# Editing a minibinder against a Ruficoccus PAS domain-containing protein

The target was a PAS domain-containing protein from Ruficoccus.

Target sequence: MRSSKESIRQEASRIERLSHLRRVIEVMPGAWLILNRHRQVVFANRTFSGLLDMASDSLFGGLRIGEILGCQSSTLRRTGCGTAPGCDKCAITTAVDKAFEGEEVKDDCRLRIANGSNHQLCTYQITTRPVETRVGRYVLLSLLEVSS

Starting binder sequence: NEDEEDEESLDKLQEALFAFATALFKIEEENESDDDLDELIDEPISELTDIEKNSDTLKDQIDKVKRVAFDIKRSR

A model of the two together, with the target as the first chain:
């Protein structure tokens, strides 16, 4: 299940009005995202856009992380990222789902990020934590590249 | 020892950043009082300062976050 494009715009607009939060997340090290209950992105900082070699004002709204990063499993089902066989073992989907259940999660994952013709397998530390708001629970997620 | 110390410092940094972002979410969403805001911002600033003292490699990243935190305090 996914929120509509109109609902995503409203969710994103609410977060963009949190000007202090937005300013801090933009300067935090690593890629930082905010996800709704359907695992859809409603905010991402510019470091995340930089991983994809995209302009900072690129539109991520309504997509799940695997759909943005080019995960092949995200196209196996019409329901998208997190719904195909094997997604129950995905570090990202698992960390997000556990965070929506109230857990704080930290794990390592290997991601192949497709940005044009260059796609390199890198290890990331994924960290998730739930955040309560007046309109419901969101998940705050960070991806930090780990040097080898 | 340096690799172990860097990992511990990075873990502490992530904890401080998540705590700071969570506090800002709550403050701006719920429009909390100025007294609560000061405490919620001062604690992350103190934690970031402690991490900065123990790690030269994280100093620039921490300085950027602290500058924004100080600006938030002043804008009240």
């Amino acid at each position: 299940m996914r929120s509509s494009k109109e609902s995503i715009r409203q969710e994103a607009s609410r977060i963009e009005r949190l000007s202090h939060l937005r300013r801090v997340i933009e300067v935090m090290p690593g890629a930082w995202l905010i996800l709704n209950r359907h695992r859809q992105v409603v905010f991402a900082n510019r470091t995340f856009s930089g991983l994809l070699d995209m302009a900072s004002d690129s539109l991520f709204g309504g997509l799940r992380i695997g759909e943005i990063l080019g995960c092949q499993s995200s196209t196996l089902r019409r329901t998208g990222c997190g719904t195909a066989p094997g997604c129950d073992k995905c570090a990202i989907t698992t960390a997000v789902d556990k965070a929506f259940e109230g857990e704080e999660v930290k794990d390592d994952c290997r991601l192949r990020i497709a940005n044009g013709s260059n796609h390199q397998l890198c290890t990331y530390q994924i960290t998730t934590r739930p955040v309560e708001t007046r309109v419901g629970r969101y998940v705050l997620l960070s991806l930090l590249e780990v040097s080898s | 020892n340096e690799d172990e110390e860097d990992e511990e410092s990075l873990d502490k940094l992530q904890e401080a950043l998540f705590a700071f972002a969570t506090a800002l979410f709550k403050i701006e969403e719920e429009n909390e009082s100025d007294d609560d805001l000061d405490e919620l911002i001062d604690e992350p600033i103190s934690e970031l300062t402690d991490i900065e003292k123990n790690s030269d490699t994280l100093k620039d990243q921490i300085d950027k976050v602290k500058r924004v935190a100080f600006d938030i305090k002043r804008s009240r």

All structures and outcomes here were computed, so each verdict reflects a prediction rather than a measured affinity.

## Helix 1 and the target's strands

The F18L + F20E + E28L mutant's predicted engagement with the target faded sharply relative to the starting design, which remained the reference. Binder Phe18 had lain across the target's strands; leucine kept Trp32 and Arg129 but lost Thr127, Leu140 and Ser142. Binder Glu20 lost the packing against target Val24. Binder Glu28 had hydrogen-bonded to the backbone of target Ser19, His20 and Leu21, as carboxylates often do at the start of a helix, and a leucine side chain could not. The binder also shifted, leaving no single edit to blame.

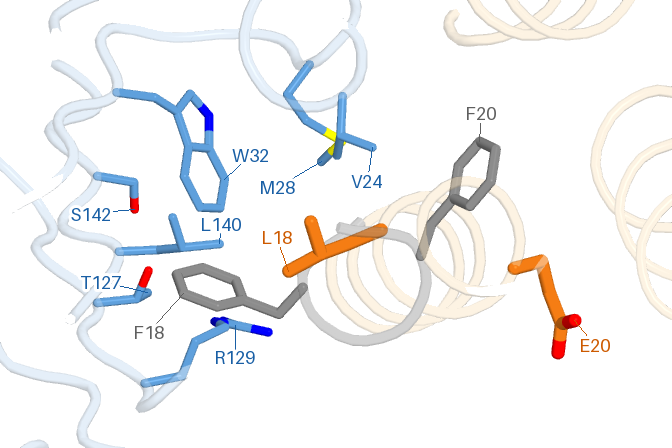
F18L and F20E near target Val24, Trp32 and Arg129, with old side chains gray, new ones orange and target residues blue. Each close-up shows one of several predicted models, with close polar atoms joined by dashes; the text follows the consensus of the predictions, so the two can differ.

Following F18V + L24V + E29V, the modelled complex was less stable. Binder Val24 kept leucine's partners, but Val18 fell short of target Leu140 and Ser142. Binder Val29 gave up a salt bridge to target Arg14 and hydrogen bonds to Arg134. Either loss may have mattered.

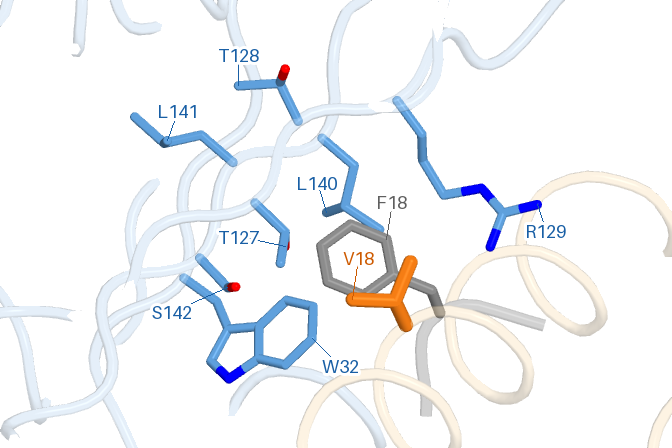
F18V beside target Trp32, Thr127, Arg129 and Leu140.

The Q14M mutant was predicted to bind more favorably than the reference. Binder Gln14 had hydrogen-bonded to target Ser142, whereas methionine rested against target Trp32 and Leu144. Covering these nonpolar side chains was apparently worth more than the hydrogen bond. Q14M was carried forward in the new reference.

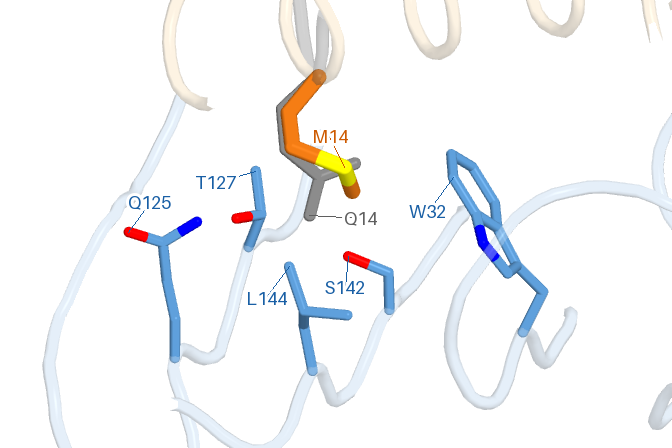
Q14M beside target Trp32, Ser142 and Leu144.

## The nonpolar faces of helices 1 and 3

With L17E + E30Q + V68E, predicted engagement weakened, and the edits were dropped. Binder Glu17 still lay against target Met28, Pro29 and Trp32, while position 30 stayed peripheral. Binder Glu68 gained a salt bridge to target Arg23 but lost valine's contacts with target Val24 and Val27. The ion pair probably did not repay the cost of putting charges on nonpolar surfaces.

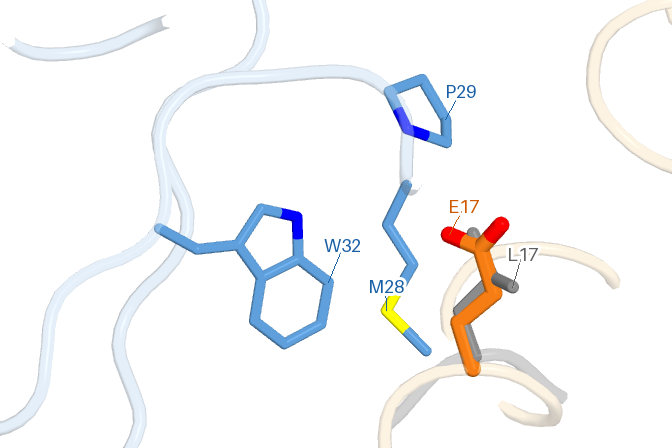
L17E beside target Met28, Pro29 and Trp32.

Following F25L, the computed complex was less stable. Binder Phe25 had occupied a pocket lined by target Leu18, Leu21, Ile34, Val131, Thr133 and Tyr138. Leucine reached only Leu21, Val131 and Thr133, and binder Met14 lost touch with target Leu144. This single edit suggested that the pocket needed bulk as well as hydrophobicity, and Phe25 stayed.

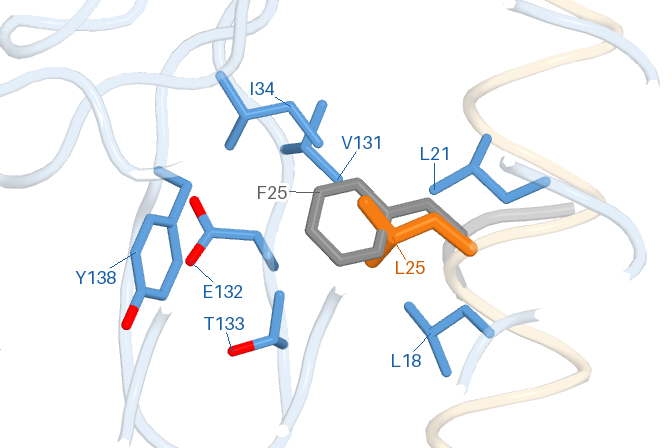
F25L among target Leu18, Leu21, Ile34, Val131 and Tyr138.

## Around target Val131 and Val27

The K26E mutant was predicted to bind about as favorably as the reference. Binder Lys26 had only grazed target Val131 and Glu132, and glutamate grazed only Glu132. The position seemed too peripheral for even a charge reversal to matter.

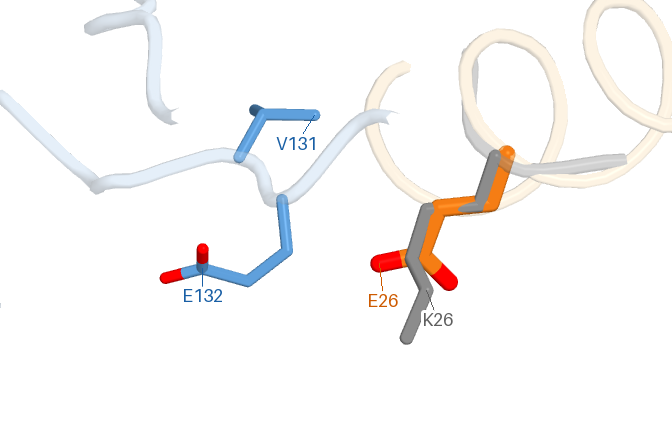
K26E near target Val131 and Glu132.

The T22V mutant's predicted engagement held steady. Valine replaced the binder threonine's hydroxyl with a methyl group, preserving both its branched shape and its contact with target Val131.

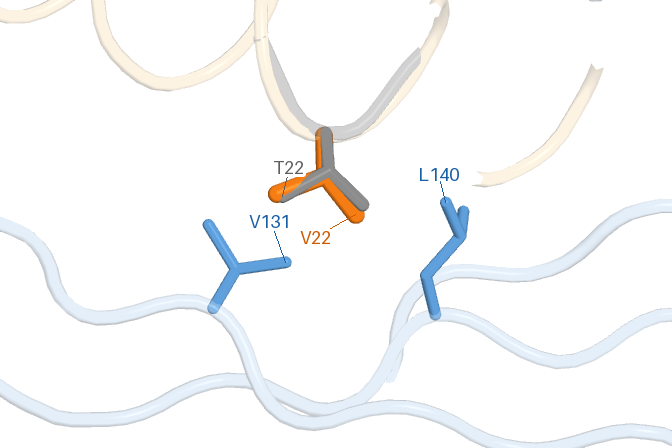
T22V near target Val131 and Leu140.

Following K64R, the modelled complex was about equally stable. Both long, positive side chains merely brushed target Val27, which offered no charge to pair with. K26E, T22V and K64R were each set aside, leaving Q14M as the reference.

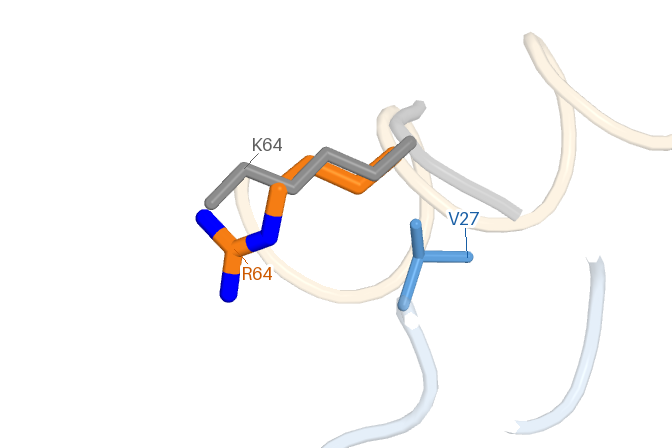
K64R near target Val27.

## The interface from center to rim

The L17I + E29D + I72S mutant was predicted to bind less favorably than the reference. Binder Ile17 kept leucine's partners, Asp29 paired with target Arg14 while still hydrogen-bonding to Arg134, and binder Ser72 stayed against target His20. Elsewhere, binder Met14, Gln61 and Val65 lost contact with target Trp32, Pro29 and Val27, respectively. That loosening may explain the result, but could not be traced to one edit.

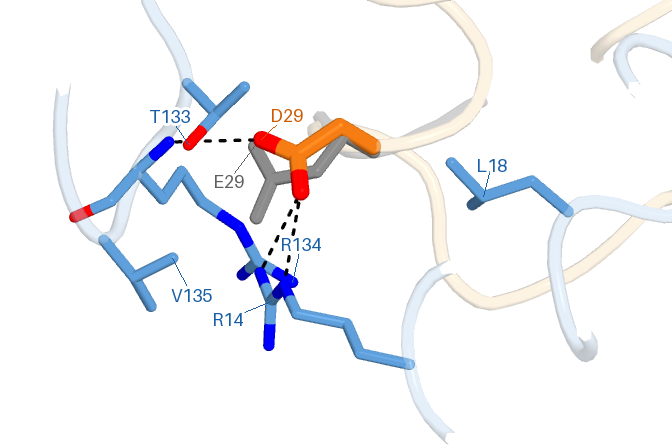
E29D beside target Arg14, Thr133 and Arg134.

The F18I + A21W + V68W mutant's predicted engagement fell steeply. The binder could not be placed reliably, so there were no new contacts to interpret. In the reference, binder Ala21 only skimmed target Leu21, Ile25, Met28 and Leu140, and binder Val68 already rested on a target helix. Tryptophan may have been too large at either site.

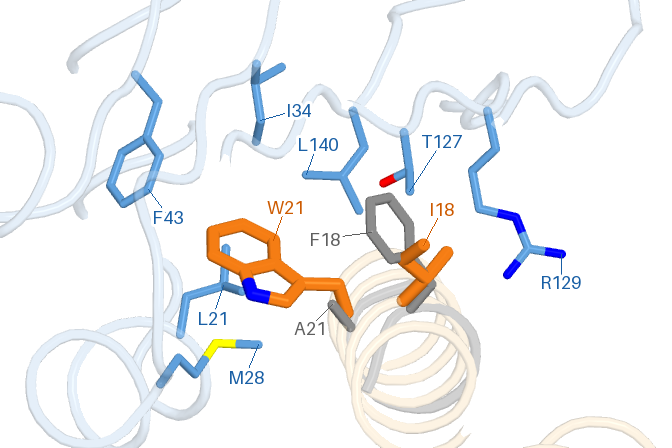
F18I and A21W with target Leu21, Met28, Thr127 and Leu140.

Following F18R + F25W + I72V, the complex was predicted to be less stable. Binder Trp25 kept the pocket contacts and added target Ile15, while binder Val72 still met target His20. Binder Arg18 made a backbone hydrogen bond with target Arg129 but also brought like charges together. On helix 3, binder Val65 and Val68 lost target Val27. Repulsion or lost packing could have contributed; the effect of tryptophan alone remained unknown.

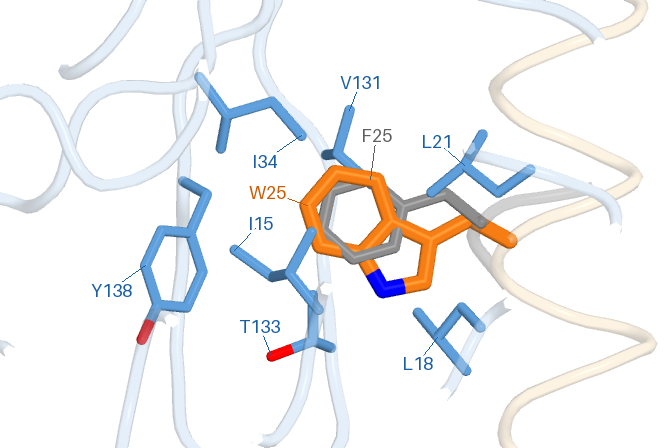
F25W among target Ile15, Leu21, Ile34 and Tyr138.

The V65E mutant's computed binding was less favorable, so Q14M was still the reference. Like valine, binder Glu65 touched target Val27 and Met28, and it added a hydrogen bond to the Met28 backbone. Stripping water from a carboxylate beside nonpolar residues probably cost more than that bond returned.

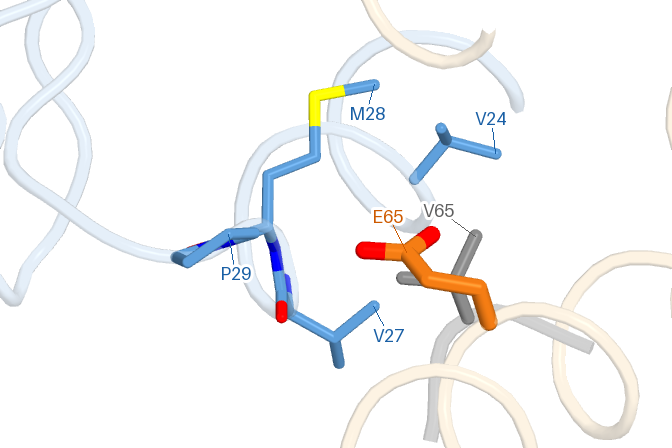
V65E beside target Val27, Met28 and Pro29.

## Along the length of helix 1

With L10R + F18M + F20L, predicted engagement changed little, and the edits were not carried forward. Binder Arg10 still touched target Leu144, binder Met18 covered much of phenylalanine's strand surface, and binder Leu20 met target Val24 and Met28. Aromatic rings thus appeared dispensable at binder positions 18 and 20, at least in this combination.

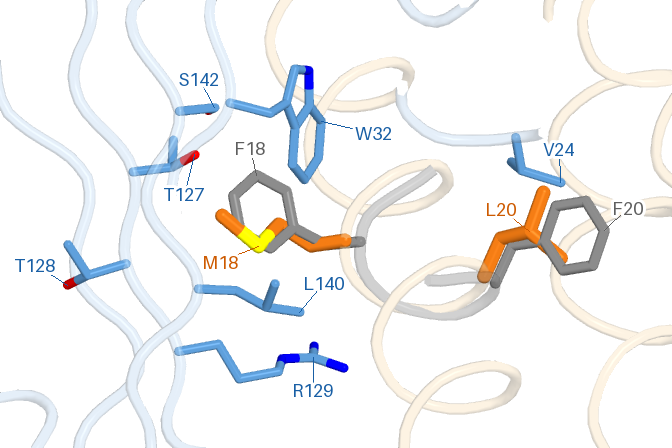
F18M and F20L near target Val24, Trp32, Arg129 and Leu140.

Following D11R + L24I + E29N, the modelled complex was far less stable. Binder Asp11 had formed a salt bridge with target Lys106, and arginine put a like charge there instead. Neutral binder Asn29 lost the salt bridge and hydrogen bonds to target Arg134. Binder Ile24 kept its neighbors, though Phe25 lost target Ile34. Removing the two acids was a plausible cause, but their shares could not be separated.

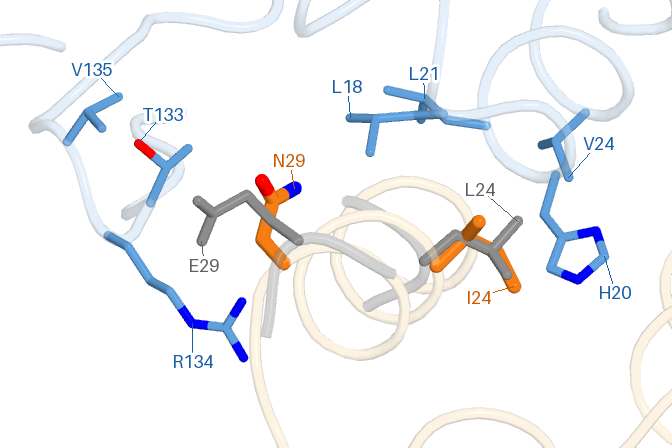
E29N and L24I near target His20, Leu21, Thr133 and Arg134.

The F20M mutant was predicted to bind about as favorably as the reference, which stayed unchanged. Binder Met20 leaned on target Val24 as phenylalanine had, suggesting that a flexible nonpolar side chain sufficed.

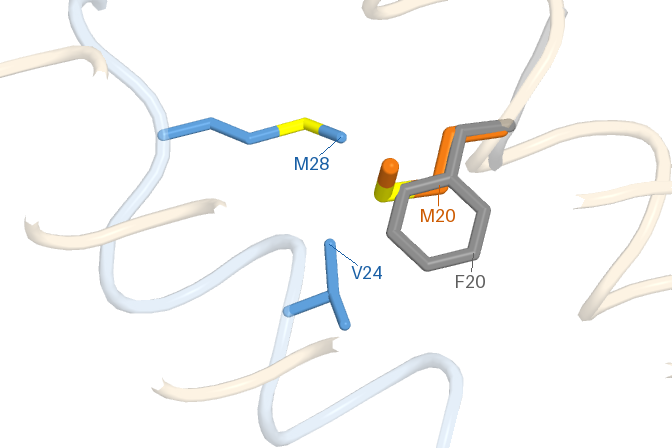
F20M near target Val24 and Met28.

The F18N + T22V + E29D mutant's predicted engagement intensified, and it became the reference. Binder Asn18 gave up target Leu140 and Ser142, but kept Trp32 and Arg129 and hydrogen-bonded to Thr127. Binder Val22 reached target Arg129 as well as Val131. Binder Asp29 moved the salt bridge from target Arg134 to Arg14 while retaining the Arg134 hydrogen bonds, and binder Asp11 gained a hydrogen bond to target Gln125. T22V had been neutral alone and the other edits were never isolated, so the credit belonged to the combination.

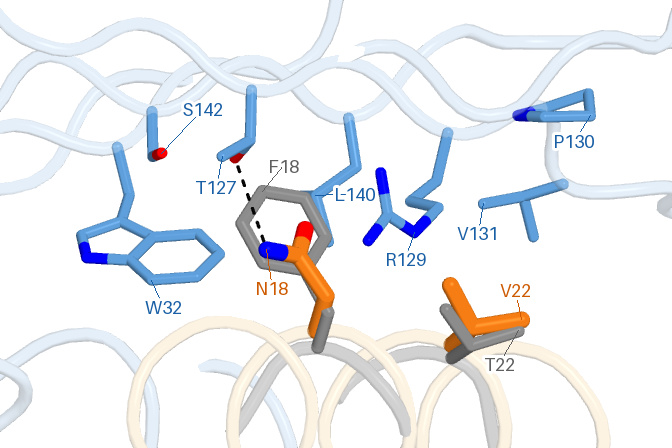
F18N and T22V beside target Trp32, Thr127, Arg129 and Val131.

## The whole interface

The best design carried Q14M + F18N + T22V + E29D. It had a confidently modelled interface and was predicted to bind better than the start.

Final binder sequence: NEDEEDEESLDKLMEALNAFAVALFKIEDENESDDDLDELIDEPISELTDIEKNSDTLKDQIDKVKRVAFDIKRSR

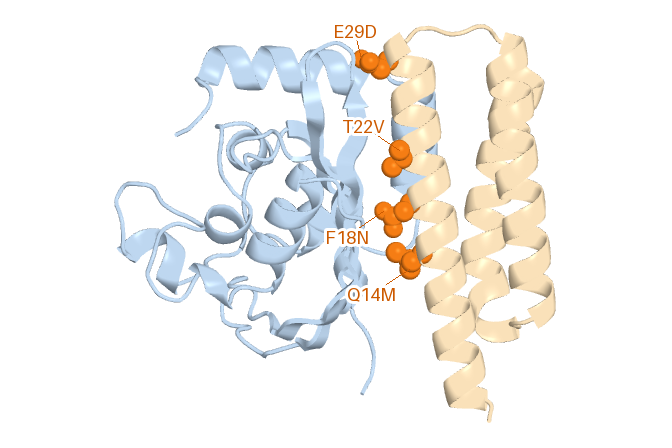
The final complex, with the target pale blue, the binder pale orange and side chains that differ from the start as orange spheres.

The predictions favored a nonpolar core on the binder: Phe25 in the pocket around target Leu21 and Val131, Met14 and Leu17 against target Trp32, and binder Leu24, Val65 and Val68 along the target helix bearing Val24 and Val27. Single edits supported positions 14, 25 and 65 most directly. Binder position 18 accepted phenylalanine, methionine or a hydrogen-bonding asparagine in the combinations tried, and position 20 accepted several nonpolar side chains.

Around that core, the predictions favored binder acids with defined partners: Asp11 at target Lys106, Glu28 at the backbone of target Ser19 to Leu21, and aspartate or glutamate at position 29 near target Arg14 and Arg134. They disfavored shrinking binder Phe25 to leucine or placing glutamate at position 65. On the weaker evidence of combined edits, they also disfavored removing those acids, adding glutamate at binder positions 17, 20 or 68, introducing tryptophan at 21 or 68, and using arginine or a branched aliphatic side chain at 18.